The target is an archaeal phosphomevalonate dehydratase small subunit.

Target sequence: MEIKCHRVSGGCAEGPALVTRERISFLGNVDPETGVVVDPAHELYGRSIAGVVLIFPGGKGSTVGSYVIYQLRKRGMAPAAMINLKSEPIVAVGAIISDIPLVDRVPEWILDVKDGTRVVVDARREVVVLPDGSVKV

Starting minibinder sequence: RLSKKQKIFIKRMKRALKQFYRYNGGMDEESEEFQELLALIDEENAAHFEKNPDEDPEIDVEDLEEEEEQ

In silico complex, binder last:
Amino acid sequence: MEIKCHRVSGGCAEGPALVTRERISFLGNVDPETGVVVDPAHELYGRSIAGVVLIFPGGKGSTVGSYVIYQLRKRGMAPAAMINLKSEPIVAVGAIISDIPLVDRVPEWILDVKDGTRVVVDARREVVVLPDGSVKV
Amino acid sequence: RLSKKQKIFIKRMKRALKQFYRYNGGMDEESEEFQELLALIDEENAAHFEKNPDEDPEIDVEDLEEEEEQ
Repeated sequence: MEIKCHRVSGGCAEGPALVTRERISFLGNVDPETGVVVDPAHELYGRSIAGVVLIFPGGKGSTVGSYVIYQLRKRGMAPAAMINLKSEPIVAVGAIISDIPLVDRVPEWILDVKDGTRVVVDARREVVVLPDGSVKV
Repeated sequence: RLSKKQKIFIKRMKRALKQFYRYNGGMDEESEEFQELLALIDEENAAHFEKNPDEDPEIDVEDLEEEEEQ
């Protein structure tokens, strides 16, 4: 099924979903060398974001977080794509400078997508593609 | 105090912020919010690189050549 969205950073990528309802501070929550969430207070603690389609409400924290996203990309540890409910400047800048597809303005039920679900983010067409029957419409 | 690559990287971040605001359909380059974010990018990333002087953002050659025109 195709879900309409809004392009923040262009491109097309796919991968397994990793979903959280908590905002992410890339400076502090995420190890820039491995892509592992290292803040024990975060819901995703111990999980790696490398190569996933990362689905979260949006970013928070320092603008250095944009540079952390860039470090991850250069090390091959960045998400394949990101989906926000509403992107904020930190994640948006990070995605743009790192050439990571980023879309936002998706329905809130996207956060109910099961971890590991195969997701395609096509920011050029402004659609998210999910397997049929993956989510409630 | 900042390296040439670090300064160019910060400029690249600021250009991306401008792109983000334009594509969100309400870009106002004179808004206080936009100007505050530009200043935060300058301040926070400069402070980060000053504390970590050996960090070198891996910048493509084409980006370096573009920024040298300045």

Every structure and change in binding here is computed, not measured.

The first design applies Phe9Met + Leu37Ser + Asn45His to the starting binder, our initial template. On the target, Phe9 touches Tyr67, Tyr70 and Ile97, Leu37 touches Pro89, and Asn45 hydrogen-bonds to Thr63. This variant is predicted to bind much like the template, which stays. Met9 keeps only Tyr67, and the Pro89 contact and Thr63 bond disappear. Binder Met13 picks up target Ser66, Tyr67 and Ile97, perhaps compensating.

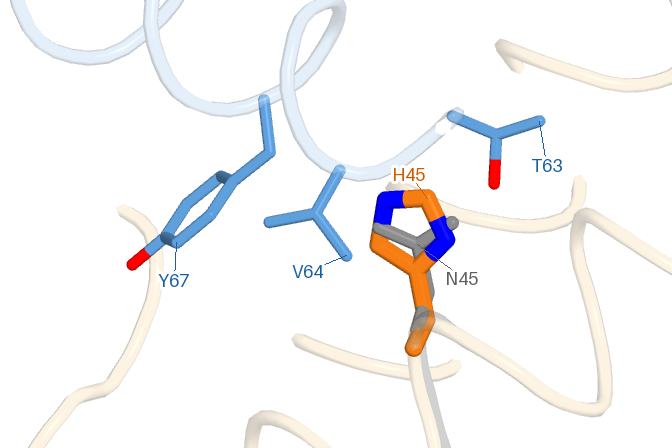
Asn45His, with the old side chain gray, the new one orange, and target Thr63, Val64 and Tyr67 blue. Dashes in these pictures mark polar contacts in a single prediction; some don't hold up in repeat predictions, and the text doesn't count them.

Next comes Tyr23Asn + His48Glu + Phe49Tyr. Tyr23's backbone bonds to target His6, while His48 and Phe49 lean on target Tyr67. The design underperforms the template in predicted binding. The His6 bond survives, but neither Glu48 nor Tyr49 holds Tyr67, suggesting that this ring needs cover.

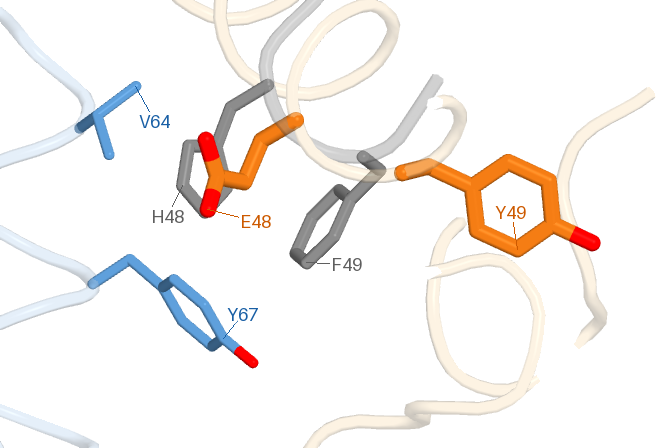
His48Glu + Phe49Tyr beside target Val64 and Tyr67.

In Arg12Lys + Phe20Tyr + Leu40Lys, Arg12 and Leu40 start out bonded to target Ile97 and Thr63, and Phe20 sits among target Val8, Ser87, Glu88, Pro89 and Ala92. Computed binding comes out stronger, and this becomes the template. Tyr20 keeps the ring's packing and adds hydrogen bonds to Ser87's side chain and backbone. That new hydroxyl is a plausible cause, though the mutations are not tested separately.

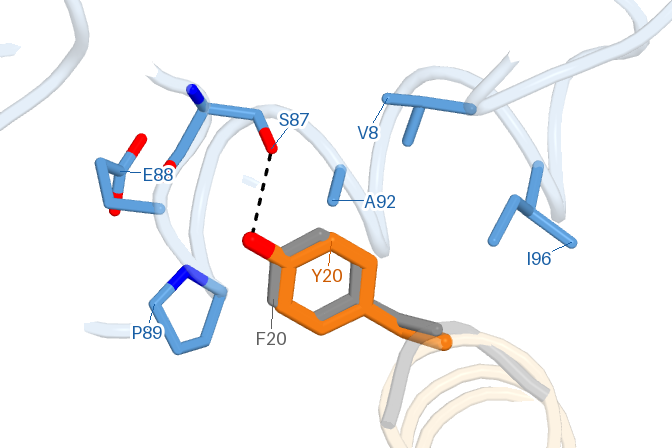
Phe20Tyr among target Val8, Ser87, Glu88, Pro89 and Ala92.

Ala16Leu + Lys40Glu + Phe49Tyr changes a first-helix alanine facing target Val93 and Ile96, plus second-helix contacts with target Thr63 and Tyr67. The complex is predicted to form far less readily. Leu16 reaches target Ile97, but the binder shifts and its Tyr20 loses part of its hold on Ser87. Leucine may be too bulky for so close an approach.

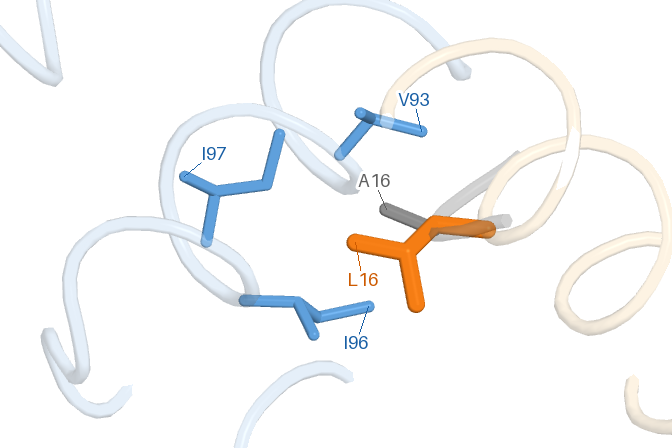
Ala16Leu against target Val93, Ile96 and Ile97.

Met13Arg + His48Lys + Glu58Leu replaces the binder's contacts with Val93, with Val64 and Tyr67, and with Tyr70 and Lys74, respectively. This binder is expected to hold the target much more loosely. Arg13 bonds to target Thr63's backbone, while Leu58 loses the backbone bond to Tyr70. Burying arginine's charge against the target's greasy Val93 and Ile97 could cost more than its new bond repays.

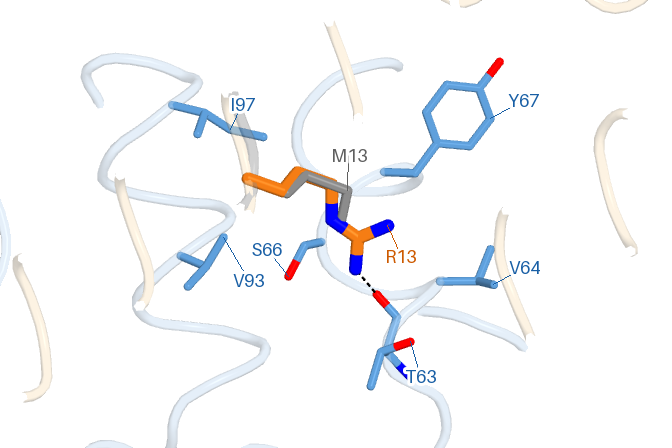
Met13Arg near target Thr63, Val93 and Ile97.

With Leu38Ala + His48Phe + Glu58Gln, the same His48 and Glu58 change alongside Leu38, which has no stable target contact. The design roughly matches the template in modelled binding and is not kept. Phe48 still covers target Val64 and Tyr67, and Gln58 still meets Tyr70 and Lys74, so both look like workable substitutes.

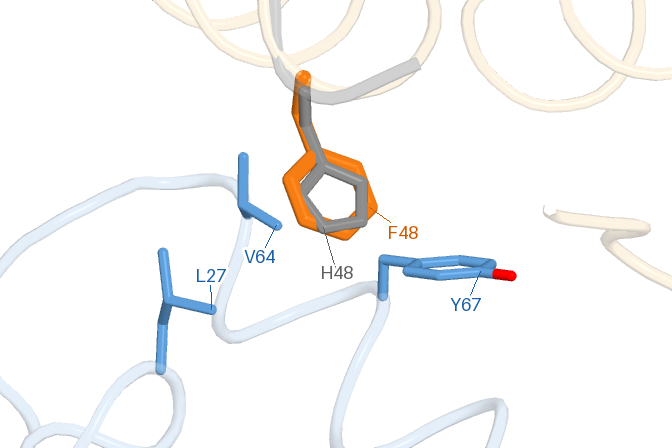
His48Phe beside target Leu27, Val64 and Tyr67.

Phe9Met + Glu58Gln + Leu64Glu alters two neighbors of target Tyr70 and a third-helix leucine with no lasting contact. Predicted binding comes out about equal, so the template stands. Met9 lets go of target Ile97, but binder Met13 again gains Tyr67, which may offset the missing ring.

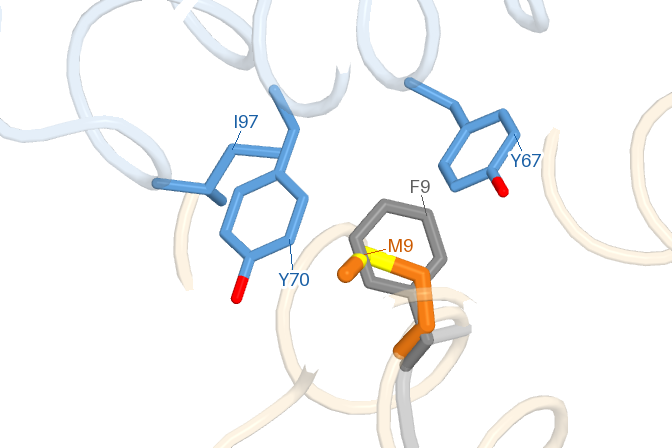
Phe9Met with target Tyr67, Tyr70 and Ile97.

Asn24Tyr + His48Trp + Phe49Leu swaps a loop asparagine bonded to target His6 and the second-helix rings resting on target Tyr67. In the prediction, the complex forms much less readily. Tyr24 trades the bond for packing against target Arg7 and Val8, Trp48 extends to target Leu27, and Leu49 loses contact. The added bulk apparently cannot replace what is lost.

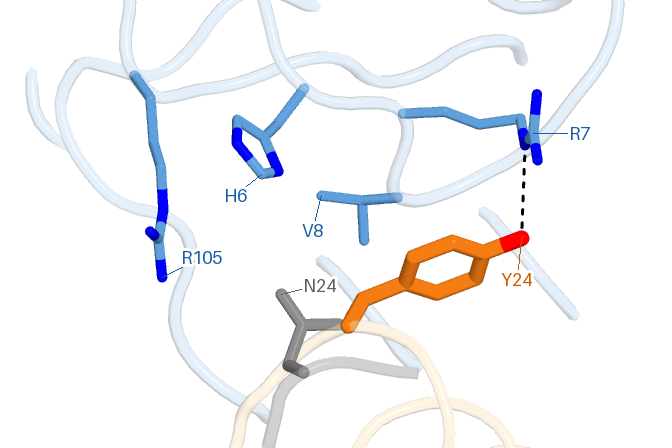
Asn24Tyr near target His6, Arg7, Val8 and Arg105.

Ala16Ile + Glu44Phe + Phe49Leu changes the alanine against target Val93 and Ile96, a glutamate hydrogen-bonded to target Thr63, and a ring on Tyr67. Binding is predicted to be far looser. The binder cannot be placed reliably, so its new contacts are unknown. Crowding at position 16 and loss of the glutamate's bonds are reasonable suspects.

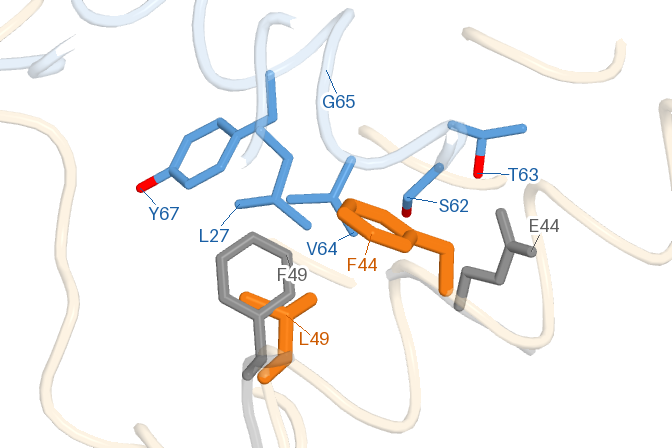
Glu44Phe + Phe49Leu laid onto the template's pose, near target Ser62, Thr63, Val64 and Tyr67.

In Leu17Val + Tyr20Val + Asp60Asn, the outgoing residues touch target Val93, fill the site around Ser87, and form a salt bridge with Lys74, respectively. The design falls short of the template in computed binding. Val17 only grazes Val93, Val20 reaches just target Ala92, and the salt bridge is gone. Any of these losses could contribute.

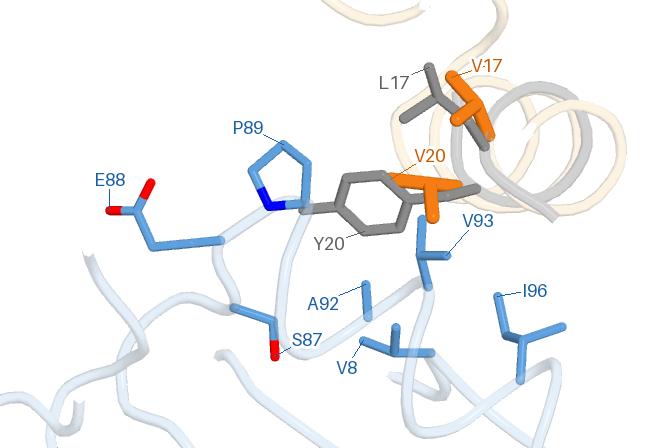
Leu17Val + Tyr20Val with target Ser87, Pro89, Ala92 and Val93.

Lys12Ile + Glu44Arg + His48Leu replaces a lysine on target Ile97, the glutamate bonded to Thr63, and the histidine over Val64 and Tyr67. Modelled binding comes out weaker. Ile12 keeps its contact, but Arg44 merely brushes the target and Leu48 loses Val64. Arginine cannot accept hydrogen bonds as glutamate does, which probably matters here.

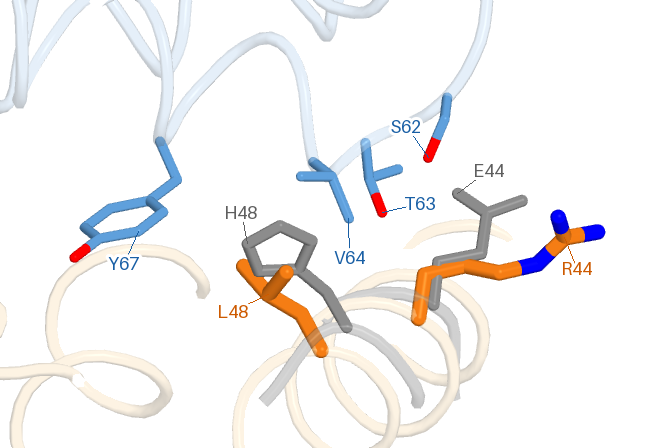
Glu44Arg + His48Leu beside target Ser62, Thr63, Val64 and Tyr67.

Met13Ser + Tyr20Gln + Glu55Tyr changes the methionine on target Val93, the ring beside Ser87, and a loop glutamate bonded to Tyr67. The complex is expected to form far less readily. Tyr55 still engages Tyr67, but Ser13 hardly reaches the target and Gln20 retains only Ala92. The first helix has likely given up too much hydrophobic packing.

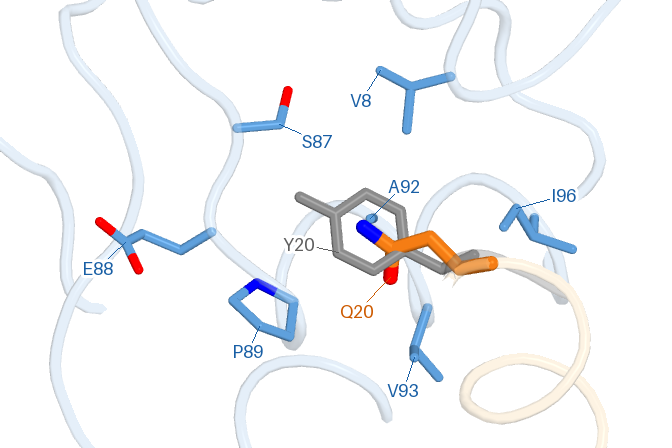
Tyr20Gln among target Val8, Ser87, Pro89 and Ala92.

For Phe9Tyr + Leu17Met + Asn24Gly, the old target partners are the Tyr67, Tyr70 and Ile97 patch, then Val93, then His6. This variant is predicted to bind about as tightly as the template and is set aside. Tyr9 adds a bond to Tyr67's backbone, Met17 gains target Pro89, and Gly24's backbone bonds to target Arg105. Lost bonds to target His6 and Thr63 may cancel those gains.

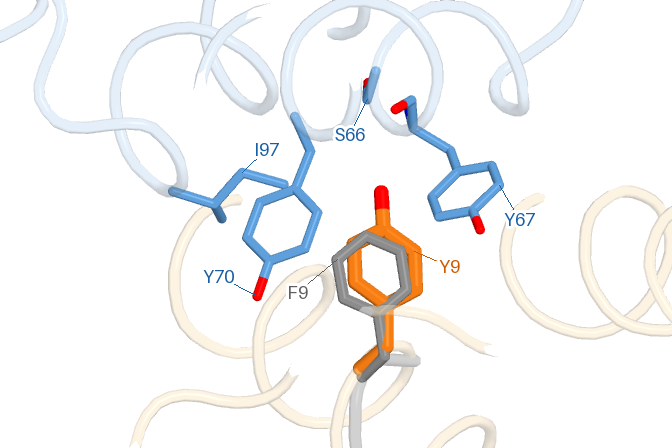
Phe9Tyr with target Ser66, Tyr67, Tyr70 and Ile97.

Gln19Val + Asn24Ser + Lys40Leu alters residues that meet target Ile96, His6 and Thr63, respectively. The design is level with the template in predicted binding, so nothing carries forward. Ser24 bonds to His6 through its backbone, while Val19 and Leu40 make only glancing contact. These positions seem fairly forgiving.

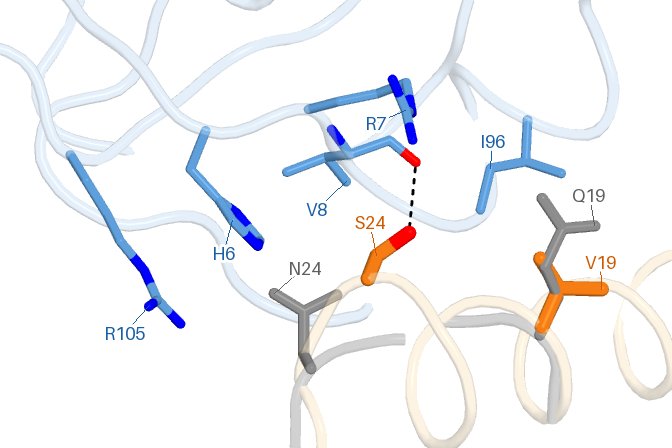
Gln19Val + Asn24Ser near target His6, Val8 and Ile96.

In Tyr21Leu + Asn45Gln + Ile59Leu, Asn45 bonds to target Thr63 and touches Val64, while the other two only skim target Pro89 and Tyr70. Computed binding comes out about equal, and the template stays. Gln45 moves onto target Tyr67. As with histidine at this position, the Thr63 bond appears replaceable.

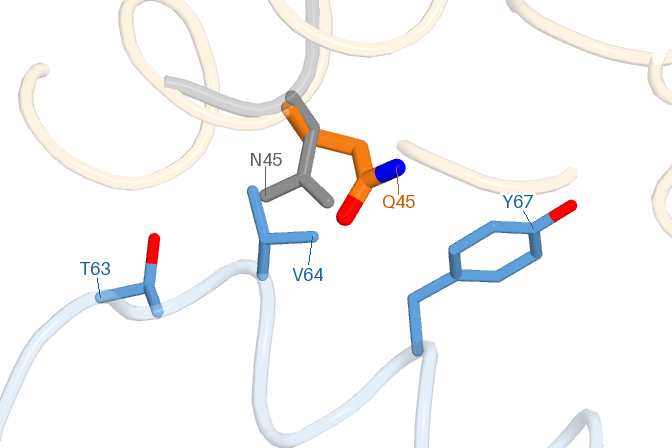
Asn45Gln beside target Thr63, Val64 and Tyr67.

Phe9Leu + Lys40Phe + Pro57Leu changes the ring spanning target Tyr67, Tyr70 and Ile97, a lysine whose backbone bonds to Thr63, and a proline grazing Tyr67. The modelled complex forms less readily. Leu9 loses Ile97, and binder Glu58 abandons target Tyr70 and Lys74 for Arg75. Since designs with Met9 tolerate losing Ile97, the rearranged loop contacts may be the better explanation.

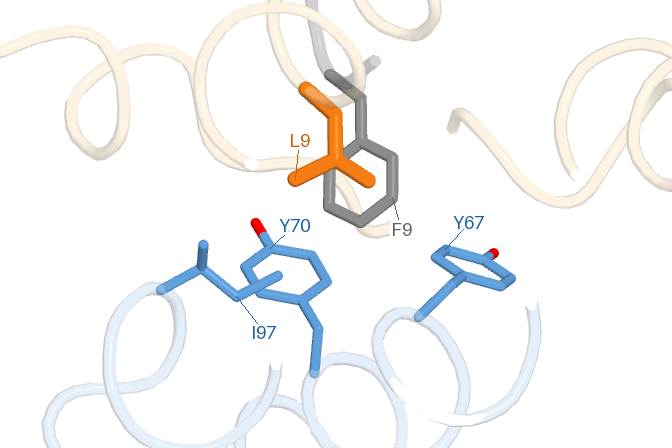
Phe9Leu with target Tyr67, Tyr70 and Ile97.

Tyr20Thr + Tyr23Glu + Asn24Ser replaces the ring bonded to target Ser87 and two neighbors of target His6. This binder is predicted to grip more loosely. Thr20 and Glu23 scarcely reach the target, and Ser24 makes no lasting contact. Threonine probably leaves the tyrosine's site underfilled, as valine and glutamine seem to.

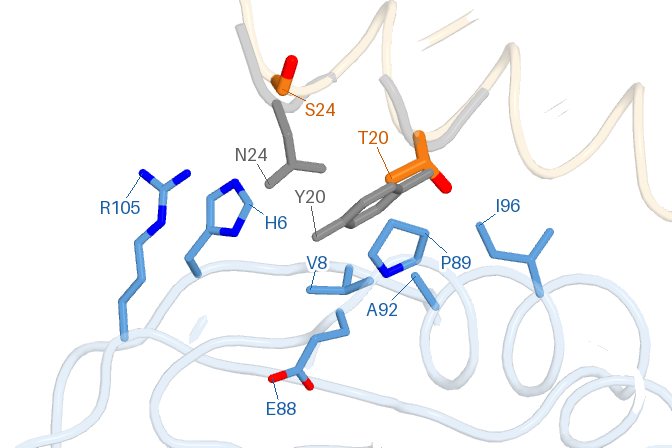
Tyr20Thr + Asn24Ser near target His6, Val8, Pro89 and Ala92.

Asn24His + Ile59Leu + Asp60Tyr alters the bond to target His6, a faint contact with Tyr70, and the salt bridge to Lys74. The design about matches the template in expected binding and is not adopted. His24 keeps the His6 bond and adds one to target Arg105. Tyr60 lies against Tyr70 and Lys74, so packing may stand in for the charge pair.

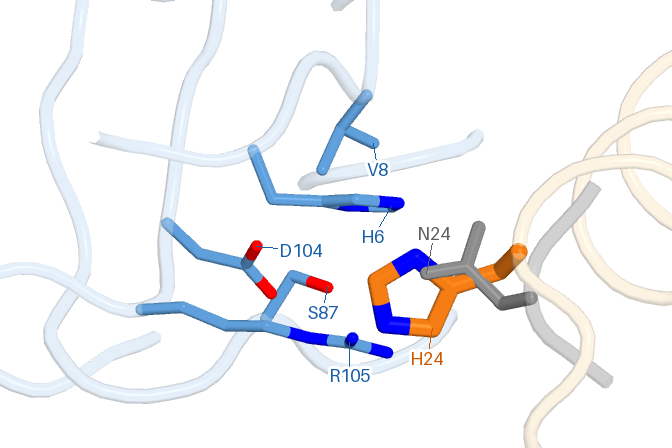
Asn24His beside target His6, Val8 and Arg105.

Arg1Gly + His48Phe + Glu58Gln changes a terminal arginine with no stable target contact, the histidine on target Val64 and Tyr67, and the glutamate at Tyr70 and Lys74. Predicted binding comes out stronger, making this the template. Phe48 preserves the packing, while Gln58 and the backbone of binder Asp56 gain bonds to target Gln71, which may help. Yet His48Phe + Glu58Gln gives no gain alongside Leu38Ala, and the contacts do not explain why the accompanying mutation matters.

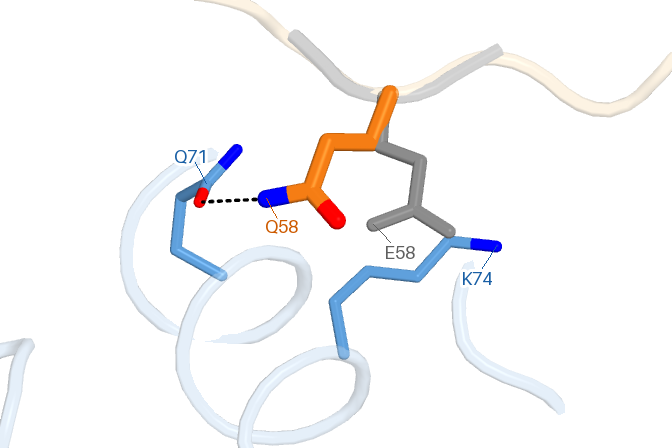
Glu58Gln with target Gln71 and Lys74.

That design is the best overall, carrying Arg1Gly + Arg12Lys + Phe20Tyr + Leu40Lys + His48Phe + Glu58Gln. It is predicted to bind better than the start, with a confidently modelled interface.

Final sequence: GLSKKQKIFIKKMKRALKQYYRYNGGMDEESEEFQELLAKIDEENAAFFEKNPDEDPQIDVEDLEEEEEQ

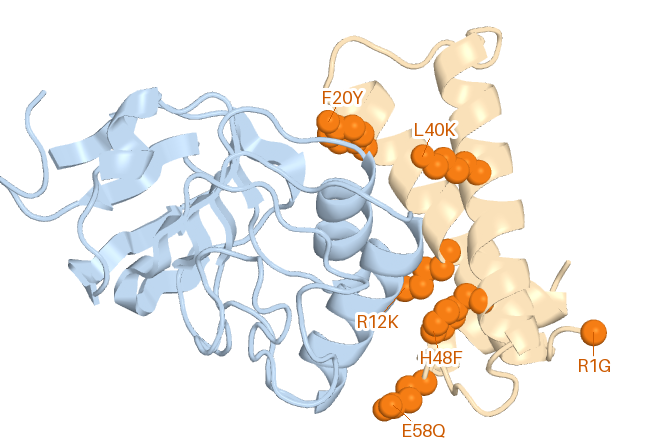
The final complex, with the target pale blue, the binder pale orange and mutated side chains as orange spheres.

The predictions favor a first helix that fits closely over target Val93, Ile96 and Ile97, with a small alanine at binder position 16 and hydrophobic side chains at 13 and 17. At 20 they favor tyrosine, whose ring packs around target Pro89 while its hydroxyl reaches Ser87. On the second helix, they favor Glu44 bonding to target Thr63 and phenylalanines at 48 and 49 covering target Tyr67, though histidine also serves at 48. Binder position 9 accepts phenylalanine, tyrosine or methionine, and the best design's loop offers polar partners to target Tyr70, Gln71 and Lys74.

The predictions disfavor designs that enlarge binder Ala16, shrink Tyr20, put a charged or small polar residue at 13, charge position 48, or replace Glu44 or Phe49. Each of those mutations comes bundled with others, so treat them as likely hazards rather than isolated effects.